# Designing a helical minibinder against a DUF3304 protein

The target is a DUF3304 domain-containing protein from Pseudomonas agarici. Its binding site spans strands and loops, combining exposed aromatic side chains, a glycine-rich stretch and several lysines.

Target sequence: MNTLKNRGYRLLQAISIGLLITTLVGCGGEEPDKGPATASIIGYNNTEDYIHRFFVDESWGGNVFAYSGGGGIVCCINYPREWRPDLTATVRWSTSASKPNPYKGETWHEKVVPIEPFDELGDLNVHFLPDNQVRLIISPGSPGFPGYRGPDAPVKPNGWPFMISKEDPK

Starting binder, 67 residues: DDEERELIEALISFIEDIEELIEMFEEAVDNGEDPEEALYRFIIWAAEFILNYIQRLRALRARRRRR

Backbone model:
């Protein structure tokens, strides 16, 4: 057991160092010429189910624990620079019960979802809501910021495990 | 400021996700799963969450430069 834990520690350490090196080569946003805009995908889960994985059209968006989101993004999806009324994307996602084994028993869902009107380019915020509702919001900011026109970020219910800032008003 | 709060909220969400991964690993072992399989799954998922968090930080930094 100690040898296995030590190997896990060294692997995580090496992975972390490698990731830090790759982040140092990151660039600021580049102005695209005339082509589509690019958004990173951010998932927010306002349900009690675990989202094992989700896709917006063909782009993988990651996974999201129940009542969590905003702690990571996945690159990337293209979208038109100007909103139009018929702008939609197909969202596919899989859920499982959060307890006892969230990694088993995936149920797949699919829905064509309108991309809501946007004035500014930004990331694609994907909100999973109760009753299989999904909202797609492109925004330069995040839930809880001025000007954001979508749901607030998920809040873990009272007594949900792994809460760090239960007393924080936001 | 709002940009500081956004960074802090992303960090809190990431830490909470990592803590949930740790509990899943511990519960899997307590429920009789092979500890090596549970550890391997935990490592793969943790690496994924870490990668996505680093990309989140890079995106937030890019927003600050545009402002």
């Amino acid at each position: 057991m100690n040898t296995l834990k030590n190997r896990g520690y060294r692997l995580l350490q090496a992975i972390s160092i490698g990731l830090l090196i790759t982040t140092l080569v990151g660039c600021g946003g580049e102005e695209p010429d005339k082509g589509p805009a690019t958004a990173s995908i951010i998932g927010y889960n306002n349900t009690e189910d675990y989202i094992h994985r989700f896709f917006v059209d063909e782009s993988w968006g990651g996974n999201v624990f129940a009542y969590s989101g905003g702690g990571g993004i996945v690159c990337c999806i293209n979208y038109p620079r100007e909103w139009r009324p018929d702008l939609t994307a197909t969202v596919r996602w899989s859920t499982s019960a959060s307890k006892p084994n969230p990694y088993k028993g995936e149920t797949w869902h699919e829905k064509v979802v309108p991309i809501e009107p946007f004035d500014e380019l930004g990331d694609l915020n994907v909100h999973f809501l109760p009753d299989n509702q999904v909202r797609l919001i492109i925004s330069p900011g995040s839930p809880g910021f001025p000007g954001y026109r979508g749901p607030d970020a998920p809040v873990k219910p009272n007594g949900w495990p792994f809460m760090i800032s239960k007393e924080d008003p936001k | 400021d709002d940009e500081e709060r956004e960074l802090i909220e992303a960090l809190i969400s990431f830490i909470e996700d990592i803590e949930e991964l740790i509990e899943m690993f511990e519960e899997a072992v307590d429920n009789g799963e092979d500890p090596e399989e549970a550890l391997y799954r935990f490592i793969i998922w943790a690496a994924e969450f870490i990668l996505n968090y680093i990309q989140r930080l890079r995106a937030l930094r890019a927003r600050r430069r545009r402002r």

Every statement about binding rests on a prediction, with structures and outcomes alike computed rather than measured.

Initially, the binder's first helix runs past target Phe145, Phe162 and Phe65, while its second covers target Tyr50, Tyr103 and the Gly70–Ile73 loop. Each step mutates the parent, the best binder so far.

## 1. Glu23Asn, Asn52Arg, Ala59Lys

With these mutations in place, the binder is predicted to bind better. Arg52 keeps the backbone hydrogen bond to target Ile73 and extends to target Asn63 and Val74. Where alanine only grazes the surface, Lys59 hydrogen-bonds to target Ser40 and forms a salt bridge with target Asp123. Asn23 draws back from target Phe162. The longer side chains may explain the gain, though neither is tested alone. All three mutations carry forward.

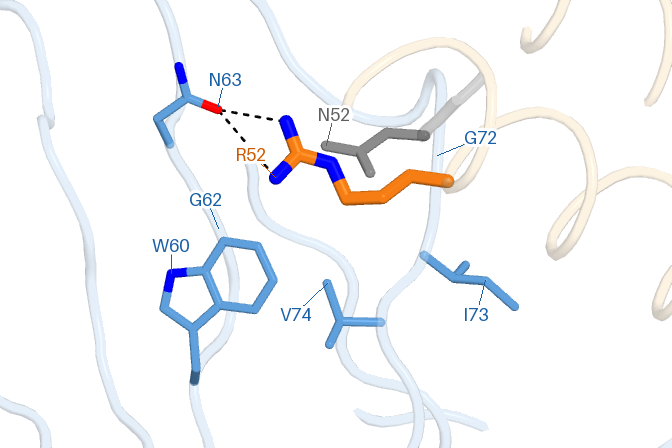
Asn52Arg, with the old side chain gray, the new one orange, and target residues including Asn63, Ile73 and Val74 blue. Throughout, dashed lines are the polar contacts of just the one model drawn; the text goes by what most predictions agree on, which may be fewer bonds.

## 2. Ile22Thr, Tyr53His

This variant is expected to lose affinity. Thr22 gives up isoleucine's contact with target Tyr9, while His53 lies closer than tyrosine to target Gly71 and Gly72. The binder also shifts, and either mutation could be responsible. The parent stays.

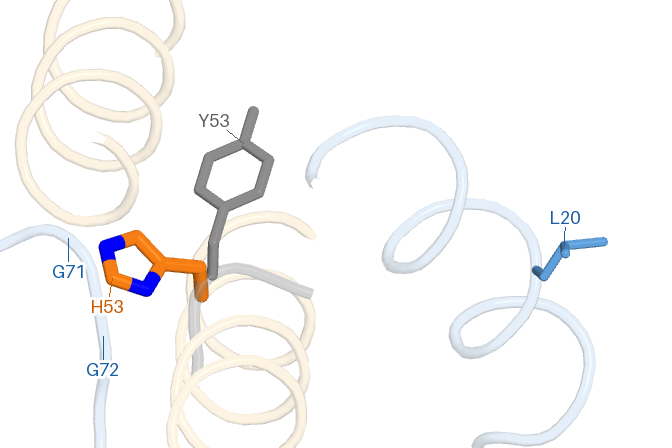
Tyr53His with target Leu20, Gly71 and Gly72.

## 3. Glu9Gln, Glu20Asp, Tyr53His

Introducing these mutations gives looser predicted binding. Gln9 meets target Phe145, Asp20 adds a salt bridge to target Lys156, and His53, like tyrosine, only brushes the target glycines. These contacts do not explain the loss, and the variant is dropped.

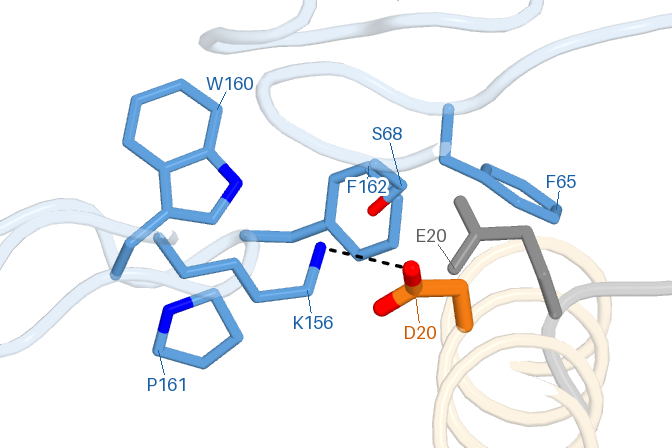
Glu20Asp with target Phe65, Lys156 and Phe162.

## 4. Glu9Gln, Glu16Ser, Glu20Asp

Against the target, this form is predicted to perform on a par with the parent, which stays. Ser16 largely withdraws from target Lys156, while Asp20 pairs with that lysine and hydrogen-bonds to target Ser68. Comparison with step 3 suggests that His53 is the liability there, unless Ser16 compensates here.

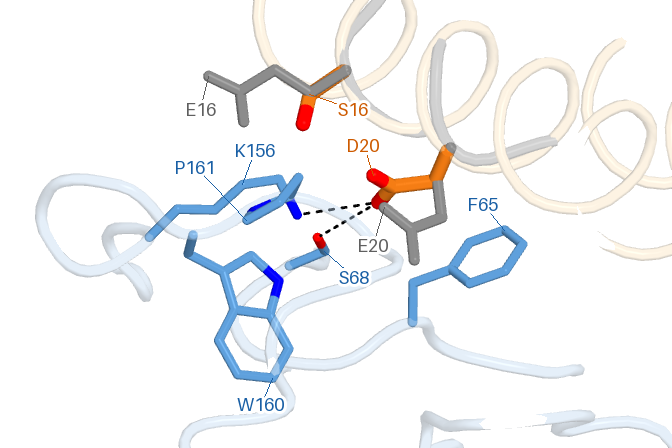
Glu20Asp and Glu16Ser with target Phe65, Ser68 and Lys156.

## 5. Arg41Asn, Trp45Glu

With this pair, the modelled binder plausibly binds worse. Both positions still touch target Tyr103, and Glu45 adds hydrogen bonds to target Tyr50, His52 and Asn63. Polar groups must shed water to form such bonds, so new ones need not help, but the cost could equally lie with Asn41. Neither is kept.

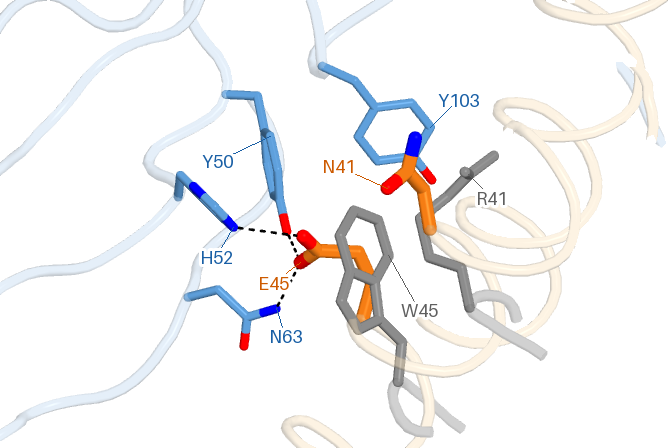
Trp45Glu and Arg41Asn with target Tyr50, His52, Asn63 and Tyr103.

## 6. Ala28Met, Ile50Thr, Arg63Asn

This variant is predicted to lose affinity and is set aside. Met28 leans more fully on target Tyr103, but Thr50 loses a faint contact with target Leu20, and Asn63 loses arginine's hydrogen bond to the target Pro140 backbone. Those losses may outweigh the added packing.

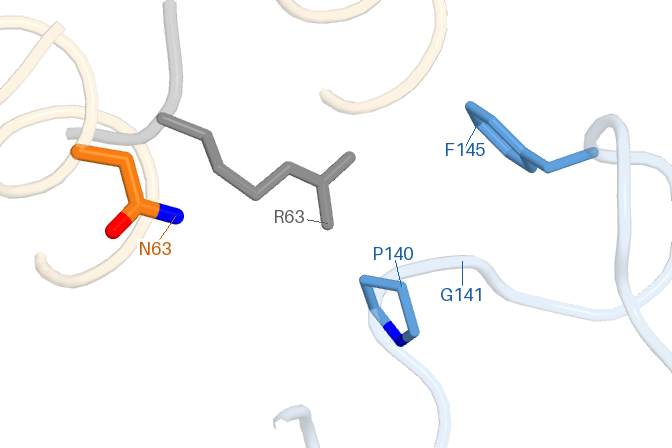
Arg63Asn with target Pro140, Gly141 and Phe145.

## 7. Arg52Ser, Ile54Gln

These mutations give much looser computed binding, so the parent stays. Ser52 retains the backbone bond to target Ile73 but loses arginine's contacts with target Asn63 and Val74. Gln54 trades hydrophobic contact with target Leu20 for a hydrogen bond to the target Thr23 backbone. Losing arginine's reach is a plausible cause, though not an isolated one.

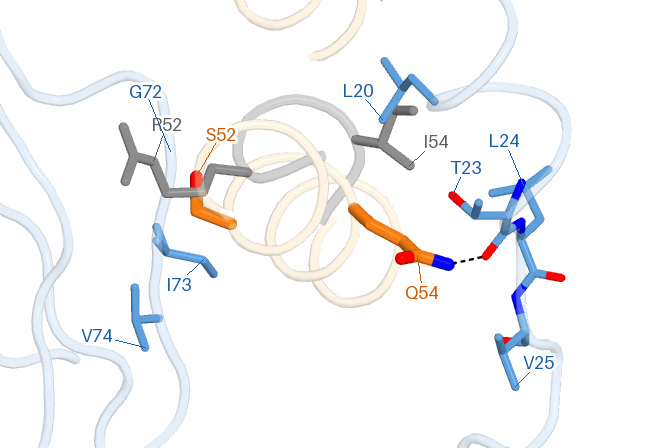
Arg52Ser and Ile54Gln with target Leu20, Thr23, Ile73 and Val74.

## 8. Asp2Ile, Leu21Asn, Trp45Glu

This form is predicted to outperform the parent, and all three mutations carry forward. Ile2 leaves target Phe145 and Pro146, Asn21 stays against target Phe65, and Glu45 hydrogen-bonds to target Tyr50 while giving up tryptophan's contact with target Tyr103. The binder resettles, loosening its N-terminal contacts and bringing Glu20 to target Lys156 and Trp160. Given step 5, the effect of Trp45Glu may depend on its companions or be outweighed by them.

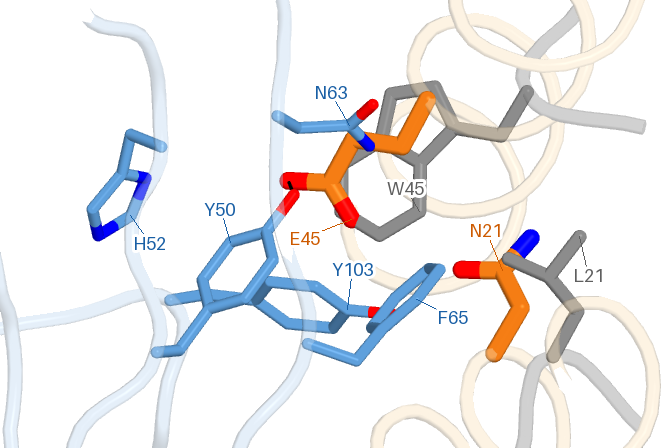
Trp45Glu and Leu21Asn with target Tyr50, Phe65 and Tyr103.

## 9. Glu20Asp, Asn21Leu, Tyr53His

With these mutations, the binder is predicted to bind far worse and is discarded. Asp20 exchanges a hydrogen bond to target Trp160 for a salt bridge to target Lys156, Leu21 still meets target Phe65, and His53 bonds to the target Gly71 backbone. These contacts look harmless, but the binder shifts and its Glu33 loses target Asn101 and Lys104, which may matter more.

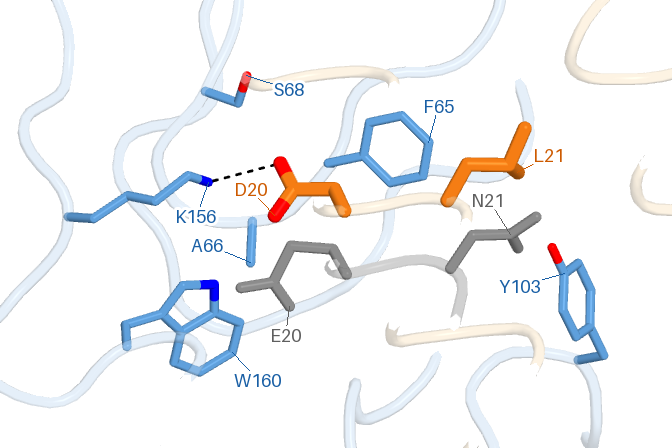
Glu20Asp and Asn21Leu with target Phe65, Tyr103 and Lys156.

## 10. Glu20Arg, Phe49Leu

This variant is expected to lose much of its affinity. Arg20 places a positive charge beside target Lys156 and loses the bond to target Trp160. Leu49 abandons phenylalanine's aromatic contact with target Phe65. Repulsion and lost packing may both contribute, and the parent stays.

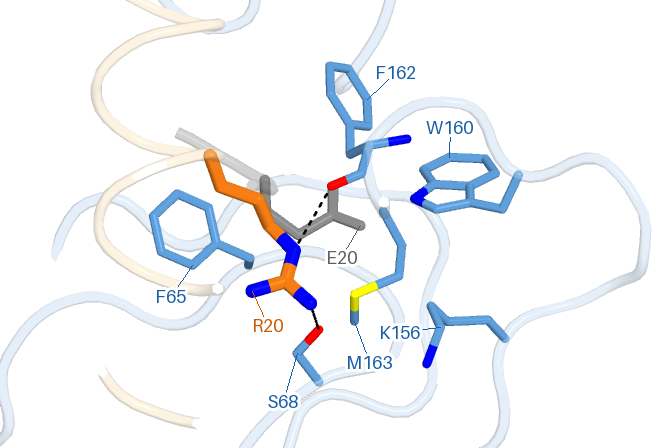
Glu20Arg with target Phe65, Ser68 and Lys156.

## 11. Phe25Trp, Gln55Glu, Lys59Arg

Introducing this set gives far looser predicted binding. Trp25 loses a light touch on target Tyr103, while Glu55 brings a charge against the nonpolar target Ile73 and Cys75. Arg59 keeps the bridge to target Asp123 but not the bond to target Ser40. Any of these could be costly, and none is kept.

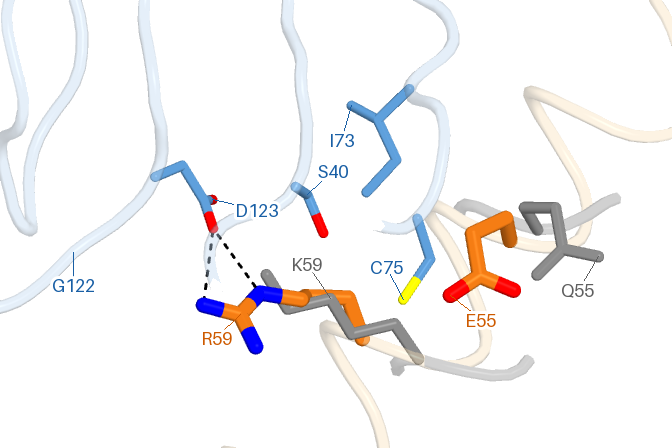
Lys59Arg and Gln55Glu with target Ser40, Ile73, Cys75 and Asp123.

## 12. Ala28Gln, Arg52Ile

This form is computed to perform far worse than the parent, which stays. It cannot be placed reliably, so its contacts are unknown. In the parent, Ala28 adjoins target Tyr103, while Arg52 spans target Trp60 and Val74 and hydrogen-bonds to target Asn63. Isoleucine lacks that length and polarity, a possible reason for the loss.

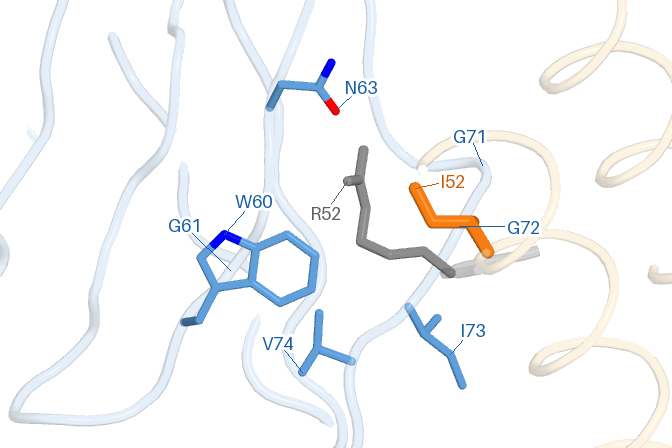
Arg52Ile laid onto the parent's pose, with target Trp60, Asn63 and Ile73.

## 13. Glu20Trp, Asn31Leu, Tyr53Asn

With these mutations, predicted binding is far worse, and no dependable arrangement emerges. They remove the acid beside target Lys156, the amide at target Pro100 and the ring over target Gly71 and Gly72. Their effects cannot be separated, and the parent stays.

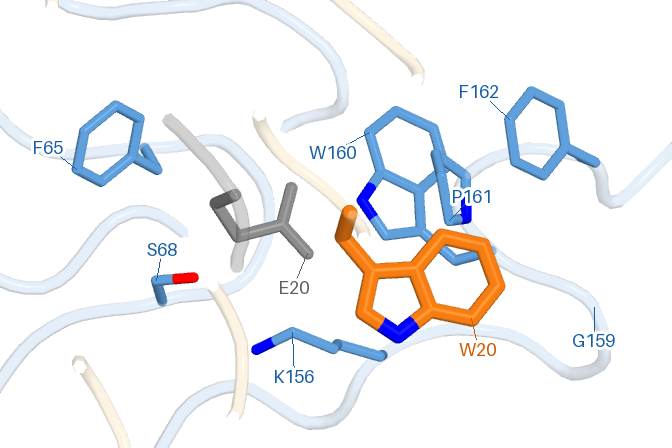
Glu20Trp laid onto the parent's pose, with target Phe65, Lys156 and Trp160.

## 14. Met24Ile, Asn31Leu, Tyr53Thr

This variant is predicted to lose affinity sharply and is dropped. Its placement is also uncertain. The parent's flexible Met24 fits among target Tyr50, Phe65, Pro102 and Tyr103, where branched isoleucine may sit poorly. However, binder positions 31 and 53 also change in step 13 and could explain both results.

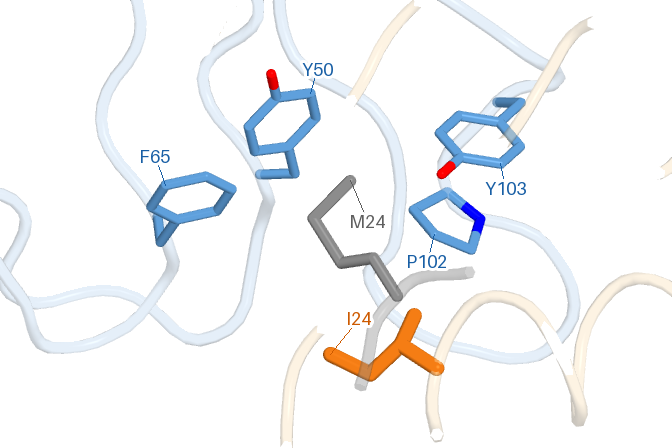
Met24Ile laid onto the parent's pose, with target Tyr50, Phe65, Pro102 and Tyr103.

## 15. Glu27Gln, Glu48Asp, Phe49Val

These mutations give looser modelled binding and are not kept. Gln27 loses its charge and most of its contact with target Lys99. Asp48 and Val49 still reach target Trp60 and Phe65, respectively. Weaker electrostatic attraction and smaller packing surfaces are plausible causes.

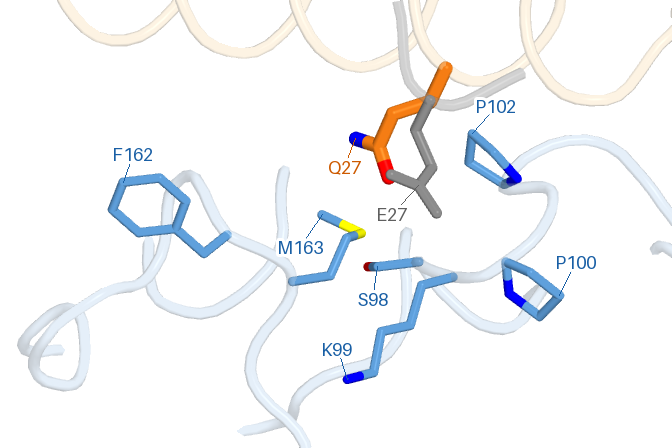
Glu27Gln with target Ser98, Lys99 and Pro100.

## 16. Glu20Asp, Asn31Ser, Lys59Leu

This form is predicted to perform about as well as the parent, which stays. Asp20 again trades target Trp160 for a bridge to target Lys156, and Ser31 preserves the hydrogen bond to the target Pro100 backbone. Leu59 rests on target Ile73 but loses target Ser40 and Asp123, suggesting that those polar contacts are dispensable or offset here.

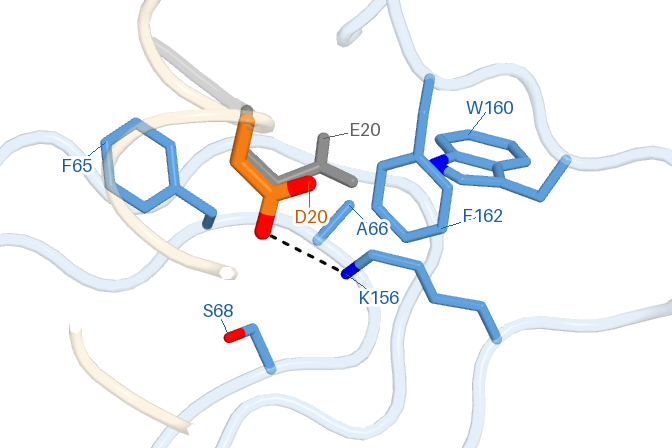
Glu20Asp with target Phe65, Lys156 and Trp160.

## 17. Glu20Asp, Arg41Asp

With this pair, the binder is predicted to bind better, and both mutations carry forward. Asp20 pairs with target Lys156. Asp41 gives up arginine's hydrogen bonds to target His52 and Tyr103 but gains a salt bridge to target Lys104. Binder Asn21 and the Phe25 backbone now hydrogen-bond to target Tyr103. Since earlier Glu20Asp variants bring no gain, the charge reversal at binder position 41 seems the likelier contributor, though it is not tested alone.

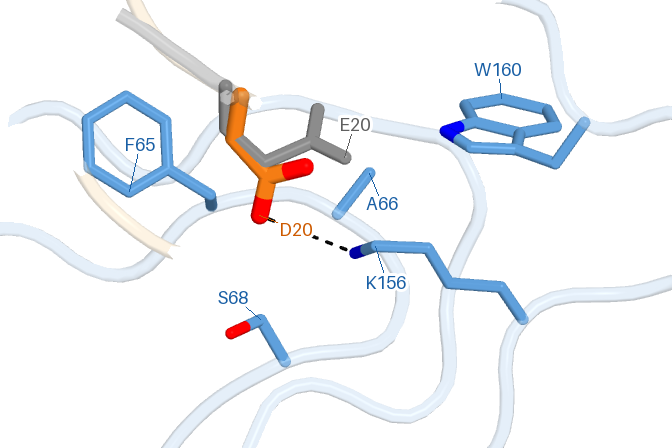
Glu20Asp with target Phe65, Ser68 and Lys156.

## 18. Glu9Gln, Glu19Lys

This variant is expected to keep roughly the parent's affinity. Neither position holds a lasting target contact before or after, which may explain the tolerance, although binder Arg56 loses its bond to the target Gly70 backbone. The parent stays.

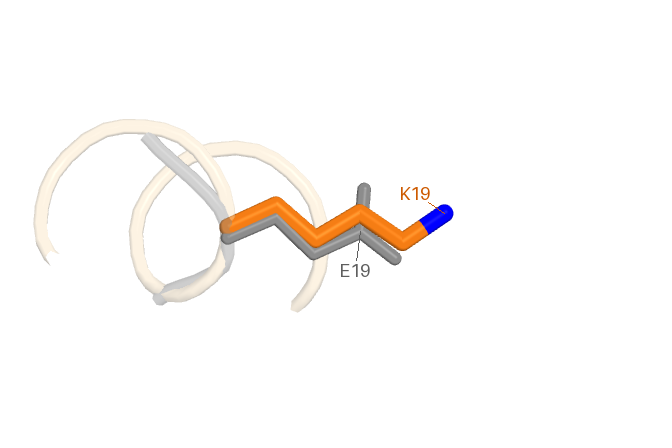
Glu19Lys, with the parent laid onto the new pose and no target residue near enough to draw.

## The final design

The best design comes from step 17 and is predicted to bind far better than the start, with a confidently modelled interface. It carries Asp2Ile, Glu20Asp, Leu21Asn, Glu23Asn, Arg41Asp, Trp45Glu, Asn52Arg and Ala59Lys.

Final sequence: DIEERELIEALISFIEDIEDNINMFEEAVDNGEDPEEALYDFIIEAAEFILRYIQRLRKLRARRRRR

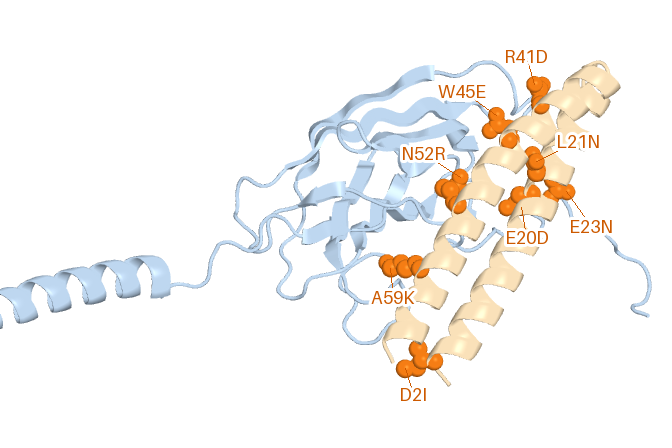
The final complex, with the target pale blue, the binder pale orange and side chains that differ from the start as orange spheres.

## What this target wants from a binder

The predictions favor acidic side chains facing the target's positive charges: binder Asp20 at target Lys156, binder Glu27 at target Lys99, binder Glu33, Glu37 and Asp41 at target Lys104, and binder Glu48 at target Arg53. At the aromatic patch of target Tyr50, Phe65 and Tyr103, they favor hydrophobic packing from binder Met24 and Phe49, alongside hydrogen bonds from binder Asn21 and Glu45.

Along the target's glycine-rich loop, the favored binder has a long, hydrogen-bonding Arg52, an aromatic Tyr53 and an Arg56 that engages the exposed backbone. Binder position 31 appears to suit a small polar residue, position 59 can accept lysine or leucine, and positions 9 and 19 tolerate the changes tried in step 18.

The predictions disfavor variants that replace binder Arg52 or Tyr53, shrink Phe49, put leucine at position 31, or put arginine or tryptophan at position 20. Because every step combines mutations, each preference remains an inference.